# Side-chain changes in an antibody Fv directed at a HigA antidote protein

The surface covered by the binder was a mostly helical face of a HigA-family addiction module antidote protein from Bacillota. The helices presented many acidic and basic side chains, while the adjoining loops contributed nonpolar ones, including a phenylalanine, a leucine and a methionine. All structures and binding outcomes described here came from computation, and none was measured.

Target sequence: MKSNHDISAIPPETVIWEQIRMHNMKKEEFTDRMFLSKENADSLLNGKMKLTYDIALRLKHVFGNSTDFWLNLESAYRKNKSELFK

Starting antibody Fv: VH: QVQLKESGPGLVAPSQSLSITCTVSGFSLTKYAVHWVRQPPGKGLEWLGVIGRYGNQAYNSALMSRVSISKDNSKSQVFLKMKSLQTDDTAMYYCARGSGNKWAALSQMAYWGQGTSVTVSS VL: QAVVTQESALTTSPGETVTLTCRSSTGDVTTLQFVNWVQEKPDHLFTGLIGGTSKKAPGVPARFSGSLIGDKAALTITGAQTEDEAIYFCALLYGNIWVFGGGTKLTVL

Computed backbone of the complex, before any changes:
Amino acid sequence: MKSNHDISAIPPETVIWEQIRMHNMKKEEFTDRMFLSKENADSLLNGKMKLTYDIALRLKHVFGNSTDFWLNLESAYRKNKSELFK
Amino acid sequence: QVQLKESGPGLVAPSQSLSITCTVSGFSLTKYAVHWVRQPPGKGLEWLGVIGRYGNQAYNSALMSRVSISKDNSKSQVFLKMKSLQTDDTAMYYCARGSGNKWAALSQMAYWGQGTSVTVSS
Amino acid sequence: QAVVTQESALTTSPGETVTLTCRSSTGDVTTLQFVNWVQEKPDHLFTGLIGGTSKKAPGVPARFSGSLIGDKAALTITGAQTEDEAIYFCALLYGNIWVFGGGTKLTVL
């Protein structure tokens, strides 16, 4: 427990917003490519949605990287957040 | 009035390729997705793929090595191409329009064409 | 591959309320599965009824409604009519891939 956090663990929505910006993509286009309702896209982009395998697969199809890349971002963030509150 | 009409070859020999054209009217392909769905004789529906308003594509994973969807927005046409056909590819083939909700254009298969029959037989 | 399961057949009577269900082999059906309900009438006449769980397509009669009930998607016909006798398919979205159920044959006697 000496070094107990990956302080560099980034909220998944931060990485998603960076990808949207890098692809010069409007929020409307992202929402459509992700097959999301407006409400679900807002939830995802505001960090209110768990990044499940379903969502990771959609992110892979829109931006690339592997489903494991996206799932590992979620896992690392949730682990880091959980340890901060202990 | 929203209409979709499929036009295909009818009969295809095994191992050959299939091309079907979906001609649409009453809406713009820049605003709506178009899905491809087939129904083998006496069986249920099988989704083949979709092309979205931005040209983004998705395919049935079991068929994605053999299926390609493209479109020409200015001609109001969507194209299904499928290679290496076998007899179990015999089916009615349909195109269907996705929803008009600009946030979820790929989500609803509201309007369907009449379908085109494709028989794969030697 | 996910499997989408529907009742194979249901029977109802005119004026009755009937509910068709759509279950996913992967777990709960949520709004992320963007449920579609499609009606097939004789001579391969397909009409979309519901998309995005509950949003009715234009021209769909008020008696049709879509919802999530428990872990399933549901299509409810409130006050069924004889012309509602048809085959009803649901489709669920998994990532960017749509999977149809086997269809429910609804008989209205």

Numbering is sequential along each chain. Binder residues are marked VH or VL, and unmarked residues belong to the target.

In the starting model, CDR-H2 and CDR-H3 lay over the target between E28 and K38. CDR-L1 reached S37, N40, M49, D54, I55 and R58, while CDR-L3 met F35, D54, R58 and H61. Each variant was made from, and compared with, the best design up to that point, called the parent sequence.

## VL L32Y

VL L32Y was predicted to be severely damaging. The CDR-L1 leucine had nestled against N40, M49 and I55, with a backbone hydrogen bond to R58. The variant could not be placed reliably on the target, possibly because this partly nonpolar site lacked room for a larger, rigid ring.

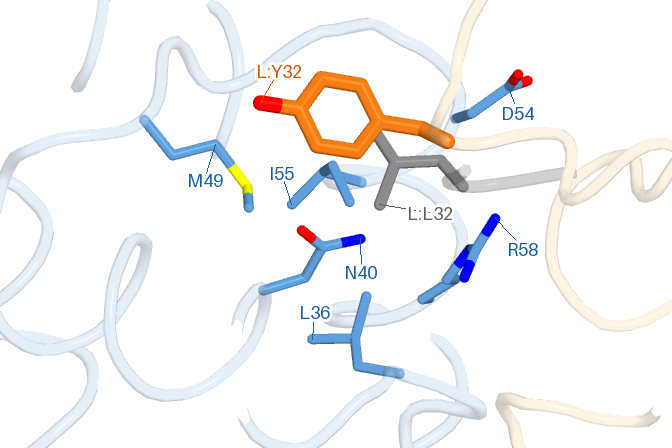
VL L32Y is shown with the old side chain in gray, the new one in orange and target residues, including N40, M49 and I55, in blue. The close-ups each come from a single predicted structure, whose polar contacts are dashed; the text goes by what most predictions agree on, which may be fewer bonds.

## VH W103R and VL G95P

Together, VH W103R and VL G95P were expected to hurt. The CDR-H3 tryptophan had rested against E28, T31 and K38, and the CDR-L3 glycine had made backbone hydrogen bonds to D54 and R58. No dependable binding arrangement emerged. Arginine gives up a broad aromatic face and proline restricts the backbone, so either could have been responsible.

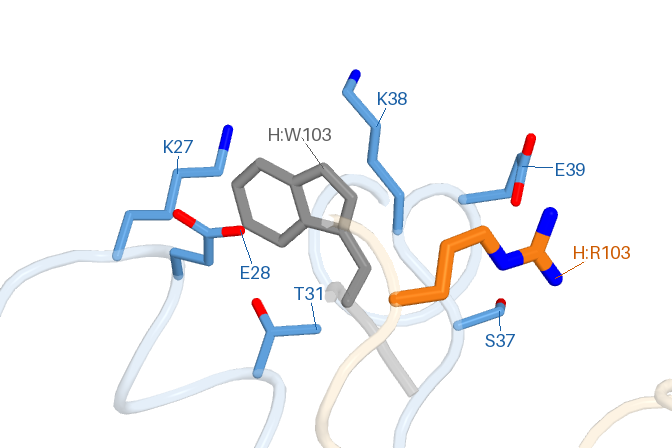
VH W103R is shown near target E28, T31 and K38.

## VH V50R, R53V and A105P

The combination of VH V50R, VH R53V and VH A105P was predicted to destabilize the complex greatly. In CDR-H2, VH V50 had contacted F35, while VH R53 had formed a salt bridge with E28 and leaned on D32. VH A105 in CDR-H3 had only grazed D32. The variant's position was uncertain, and a charge beside F35, a lost ion pair and a stiffened loop were all plausible causes.

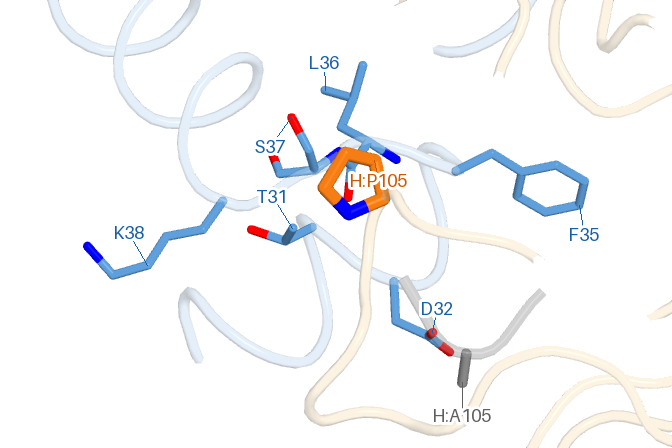
VH A105P is shown near target D32, F35 and S37, with the variant overlaid on the parent's pose.

## VL F34H

VL F34H was predicted to be tolerated, without clear gain or loss, and was not retained. The CDR-L1 phenylalanine had sat against S37, whereas histidine only brushed F35, L36 and S37. Meanwhile VH A105 gained contact with S37, which may have offset the looser fit of the smaller, more polar ring.

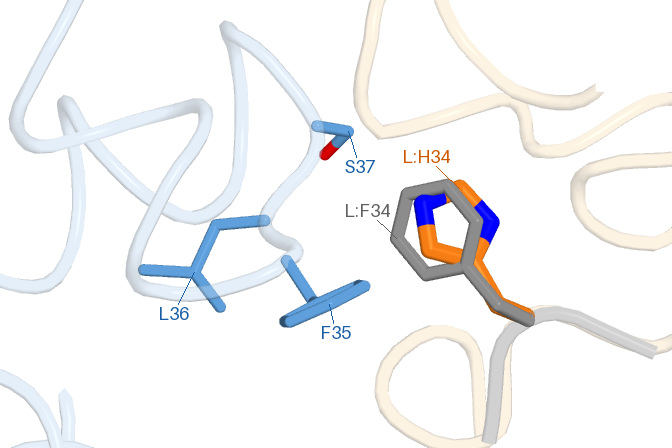
VL F34H is shown beside target F35, L36 and S37.

## VH W103P with VL T31D and G95Y

A damaging effect was predicted for VH W103P combined with VL T31D and VL G95Y. These changes replaced the tryptophan lying on E28, T31 and K38, the CDR-L1 threonine hydrogen-bonded to N40, and the glycine whose backbone engaged D54 and R58. Lost aromatic packing or disturbed hydrogen bonding could have contributed, but the modelled complex was too uncertain to tell.

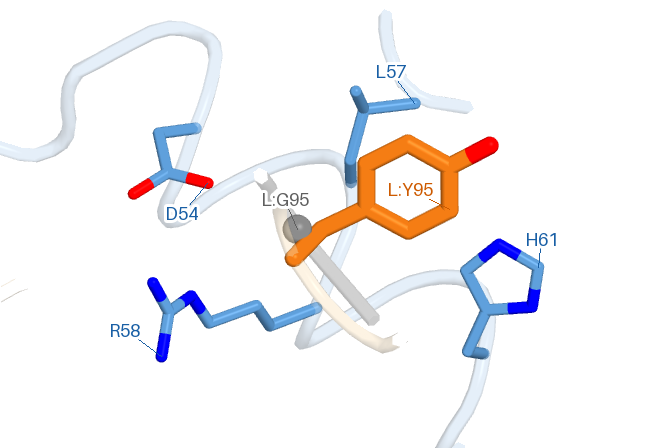
VL G95Y is shown with target D54, L57, R58 and H61.

## VH Y54S

On its own, VH Y54S was expected to hurt badly. The CDR-H2 tyrosine had lain across E29 and D32, and with serine the Fv found no well-defined placement. Serine keeps a hydroxyl but loses the ring, which suggests that reach and packing against these acidic side chains mattered.

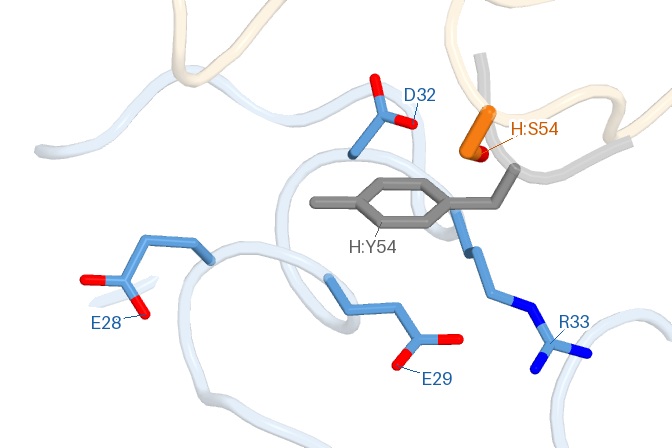
VH Y54S is shown with target E28, E29, D32 and R33.

## VL L32E

VL L32E was predicted to destabilize the complex severely. The leucine's contacts with N40, M49, I55 and R58 gave way to an unreliable model. Burying a carboxylate beside methionine and isoleucine is usually costly. Taken with the tyrosine variant, this suggested that the site preferred a nonpolar side chain of moderate size.

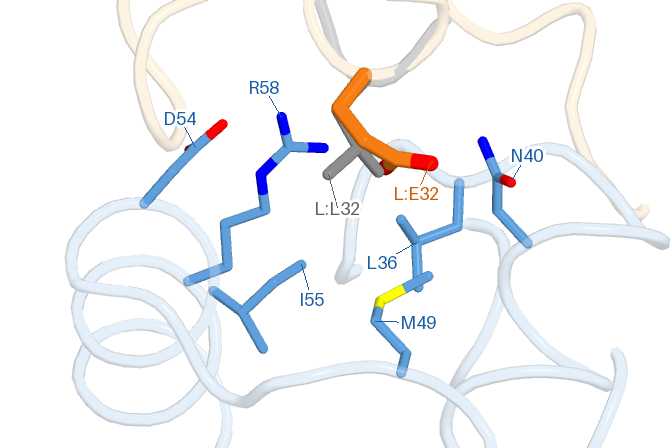
VL L32E is shown near target M49, I55 and R58, with the variant superimposed on the parent's pose.

## VH A104G and L106G

The pair VH A104G and VH L106G was predicted to be advantageous, and both changes entered the parent sequence. VH A104 had skimmed S37, and its replacement lightly touched S37, K38 and E39. VH L106 had contacted F35, whereas glycine there made no lasting contact. These contacts did not explain the gain, although the glycines may have let CDR-H3 adopt a less strained shape.

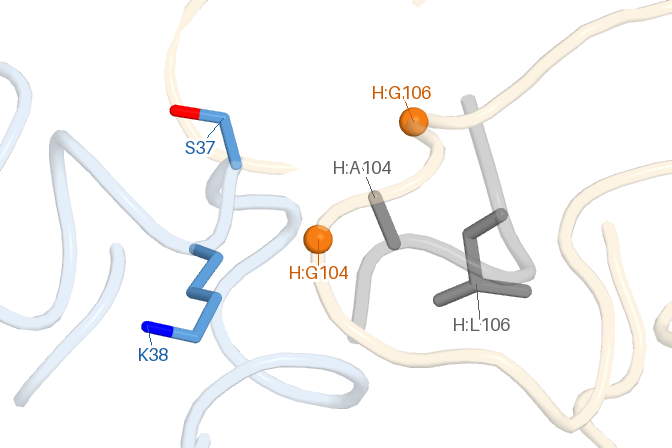
VH A104G and VH L106G are shown near target S37 and K38, with the old binder overlaid on the new pose.

## VH N56A with VL L93R and G95S

VH N56A with VL L93R and VL G95S was predicted to be highly damaging. VH N56 in CDR-H2 had rested on R33, VL L93 in CDR-L3 had contacted F35 and R58, and VL G95 had bonded through its backbone to D54 and R58. The new contacts could not be established. Repulsion between the introduced arginine and R58 was one possible cause, inseparable from the other changes.

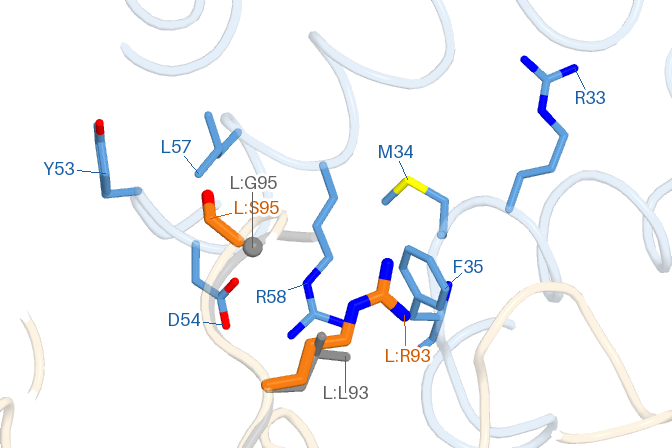
VL L93R and VL G95S are shown near target F35, D54 and R58, with the variant placed on the parent's pose.

## VH R53F and N56L with VL G95S

Strong destabilization was predicted for VH R53F, VH N56L and VL G95S together. In this parent, VH R53 only grazed D32, while VH N56 still met R33 and VL G95 kept its backbone bonds. The variant had no trustworthy orientation. Nonpolar side chains may have suited the charged helix poorly, or serine may have distorted CDR-L3.

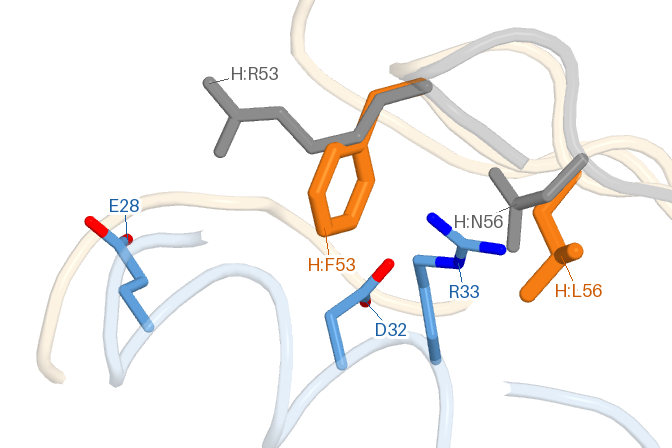
VH N56L and VH R53F are shown near target E28, D32 and R33, with the variant overlaid on the parent's pose.

## VH N56G with VL F34H and G95W

Combining VH N56G, VL F34H and VL G95W was expected to hurt greatly. The original residues had engaged R33, L36 and S37, and D54 and R58, respectively, and no reliable complex was obtained without them. The histidine had been tolerated in an earlier parent, which cast more suspicion on the lost asparagine or the bulky tryptophan.

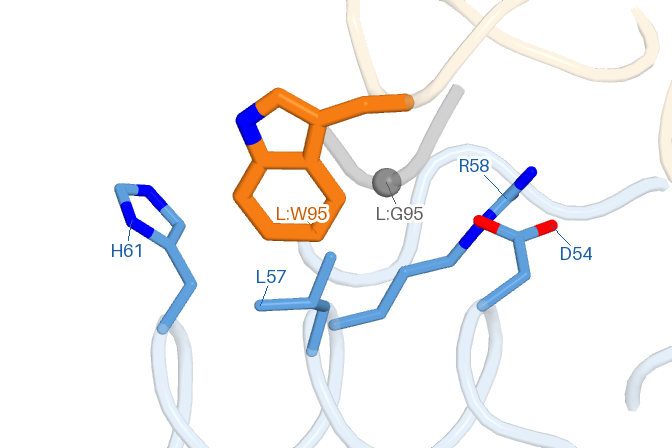
VL G95W is shown beside target D54, L57, R58 and H61.

## VH R53H

VH R53H alone was predicted to be strongly damaging. The arginine's faint contact with D32 in this parent did not account for so large an effect, and the variant's binding mode was unresolved. A long, positive side chain may have complemented the acidic patch in a way that the shorter, mostly neutral histidine could not.

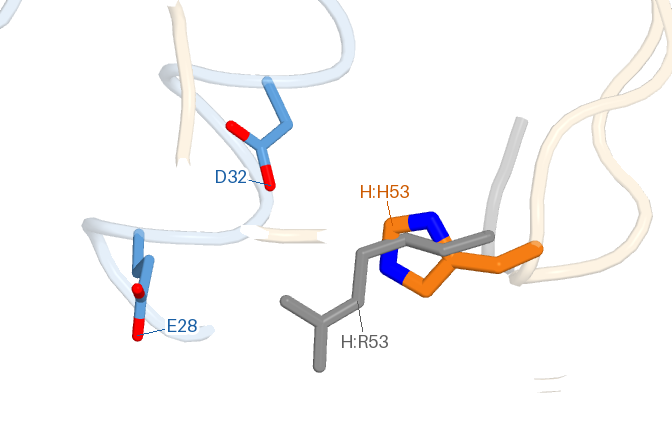
VH R53H is shown with target E28 and D32.

## VL N96I

VL N96I was predicted to stabilize the complex and was carried forward. The CDR-L3 asparagine had contacted F35 and H61 and hydrogen-bonded to the latter. Isoleucine gave up that bond but lay against F35, R58 and H61. Elsewhere, VH Q57 gained a backbone hydrogen bond to H61, and VH A105 settled against D32. A branched hydrocarbon probably suited the nearby rings and the aliphatic stem of R58.

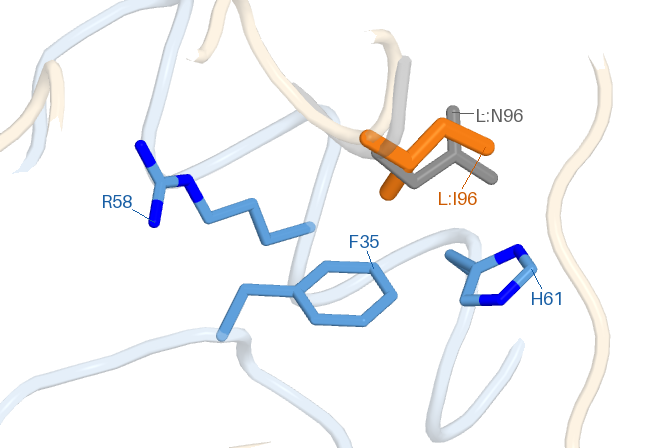
VL N96I is shown among target F35, R58 and H61.

## VH K102Y and A105D

VH K102Y with VH A105D was expected to hurt. The CDR-H3 lysine had only skimmed E28, whereas tyrosine spread over E28, T31, S37 and K38. Aspartate, however, lost the alanine's packing and backbone hydrogen bond with D32, perhaps through charge repulsion. VH N56 and VH W103 gained interactions with D32, but VL T31 lost its bond to N40 and VL L93 left F35 and R58. The new VH contacts apparently did not make up for these losses.

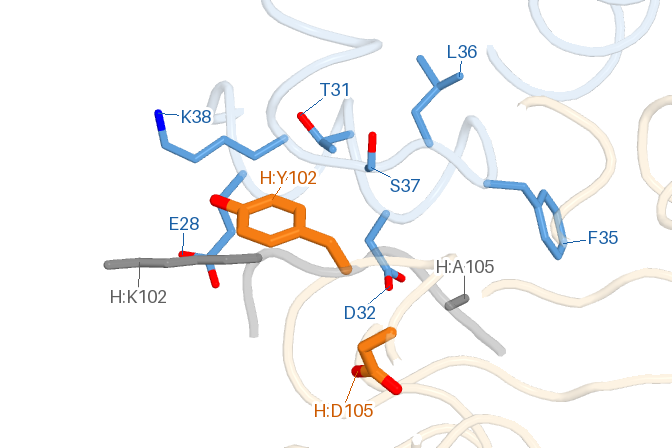
VH K102Y and VH A105D are shown near target E28, T31, D32, S37 and K38.

## VH A58Y and A105S with VL Y94K

VH A58Y, VH A105S and VL Y94K together were expected to help, and all joined the parent sequence. VH A58 in CDR-H2 had made no persistent contact, whereas tyrosine reached F35 and H61 and hydrogen-bonded to the R33 backbone. Serine lost the alanine's interactions with D32, and VL I96 lost contact with F35. VL position 94 touched D54 only lightly, before and after. The new tyrosine offered a plausible explanation, but no variant isolated it.

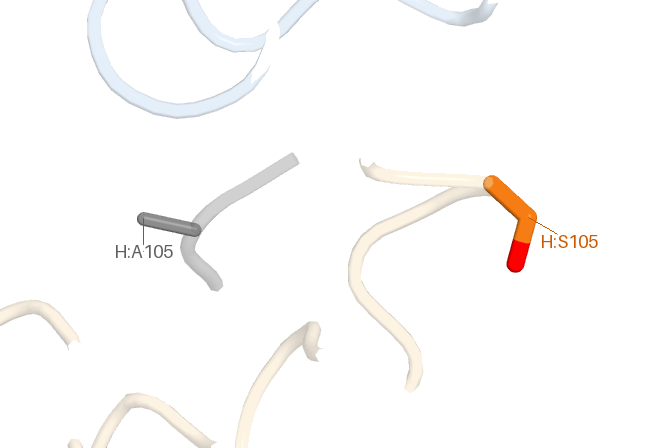
VH A105S is shown with the old binder overlaid on the new pose and no target residue near enough to draw.

## VH Y54E

VH Y54E was predicted to destabilize the complex sharply. Where tyrosine had covered E29 and D32, glutamate put a negative charge close to E29. VH R53 gained a salt bridge with D32, but VH Q57 lost its backbone bond to H61. Because serine had also fared very poorly, loss of the ring was a likely shared cause, here compounded by repulsion.

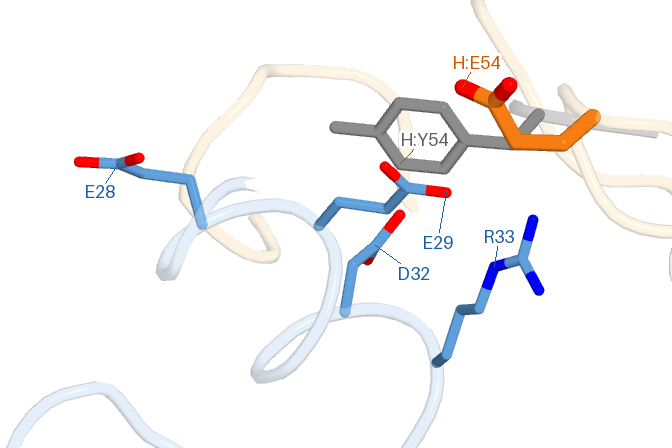
VH Y54E is shown beside target E28, E29, D32 and R33.

## VH K102Y and VL Q33N

Pairing VH K102Y with VL Q33N was predicted to be damaging. Tyrosine reached E28, where lysine had made no stable contact. In CDR-L1, glutamine had hydrogen-bonded to D54, but asparagine, shorter by a methylene, scarcely reached it. That lost bond may have mattered, although the tyrosine had appeared in another unfavorable variant and could also have contributed.

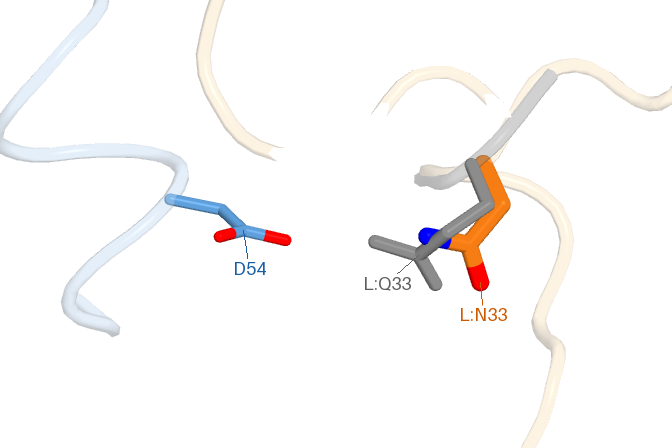
VL Q33N is shown with target D54.

## The resulting design and the target's preferences

The best design carried VH A58Y, A104G, A105S and L106G together with VL Y94K and N96I. It was predicted to be far more favorable than the starting Fv, and its interface was modelled with confidence.

Final sequence: VH: QVQLKESGPGLVAPSQSLSITCTVSGFSLTKYAVHWVRQPPGKGLEWLGVIGRYGNQYYNSALMSRVSISKDNSKSQVFLKMKSLQTDDTAMYYCARGSGNKWGSGSQMAYWGQGTSVTVSS VL: QAVVTQESALTTSPGETVTLTCRSSTGDVTTLQFVNWVQEKPDHLFTGLIGGTSKKAPGVPARFSGSLIGDKAALTITGAQTEDEAIYFCALLKGIIWVFGGGTKLTVL

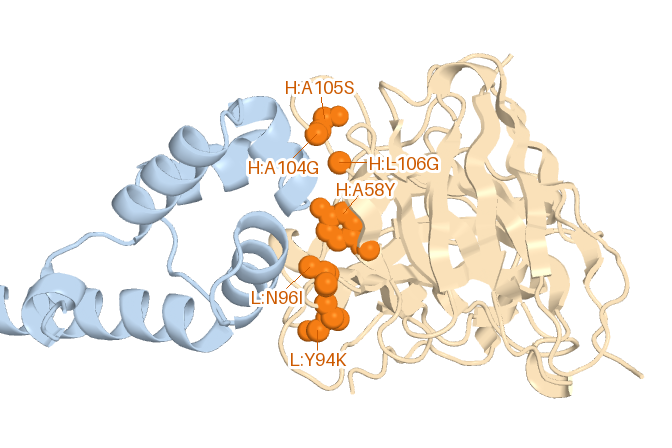
The whole final complex is shown with the target in pale blue, the binder in pale orange and side chains that differ from the start as orange spheres.

Over the acidic patch of E28, E29 and D32, the predictions favored a long, positive arginine at VH 53, salt-bridged to E28 in the final model, and an aromatic tyrosine at VH 54. They also favored aliphatic side chains in VL: leucine at VL 32 against M49 and I55, and isoleucine at VL 96 against R58 and H61. Single changes supported each of these preferences.

Less directly, combined changes favored tyrosine at VH 58 beside F35 and H61, and glycines at VH 104 and VH 106. They also supported keeping the packing of VH N56, VH W103 and VL L93, the hydrogen bonds of VL T31 and VL Q33, and VL G95, whose backbone engaged D54 and R58.

The predictions argued against a bulky ring or negative charge at VL 32, a small or acidic residue at VH 54, and replacing the arginine at VH 53. They also cautioned against pursuing extra CDR-H3 contacts when established VL contacts were lost alongside them.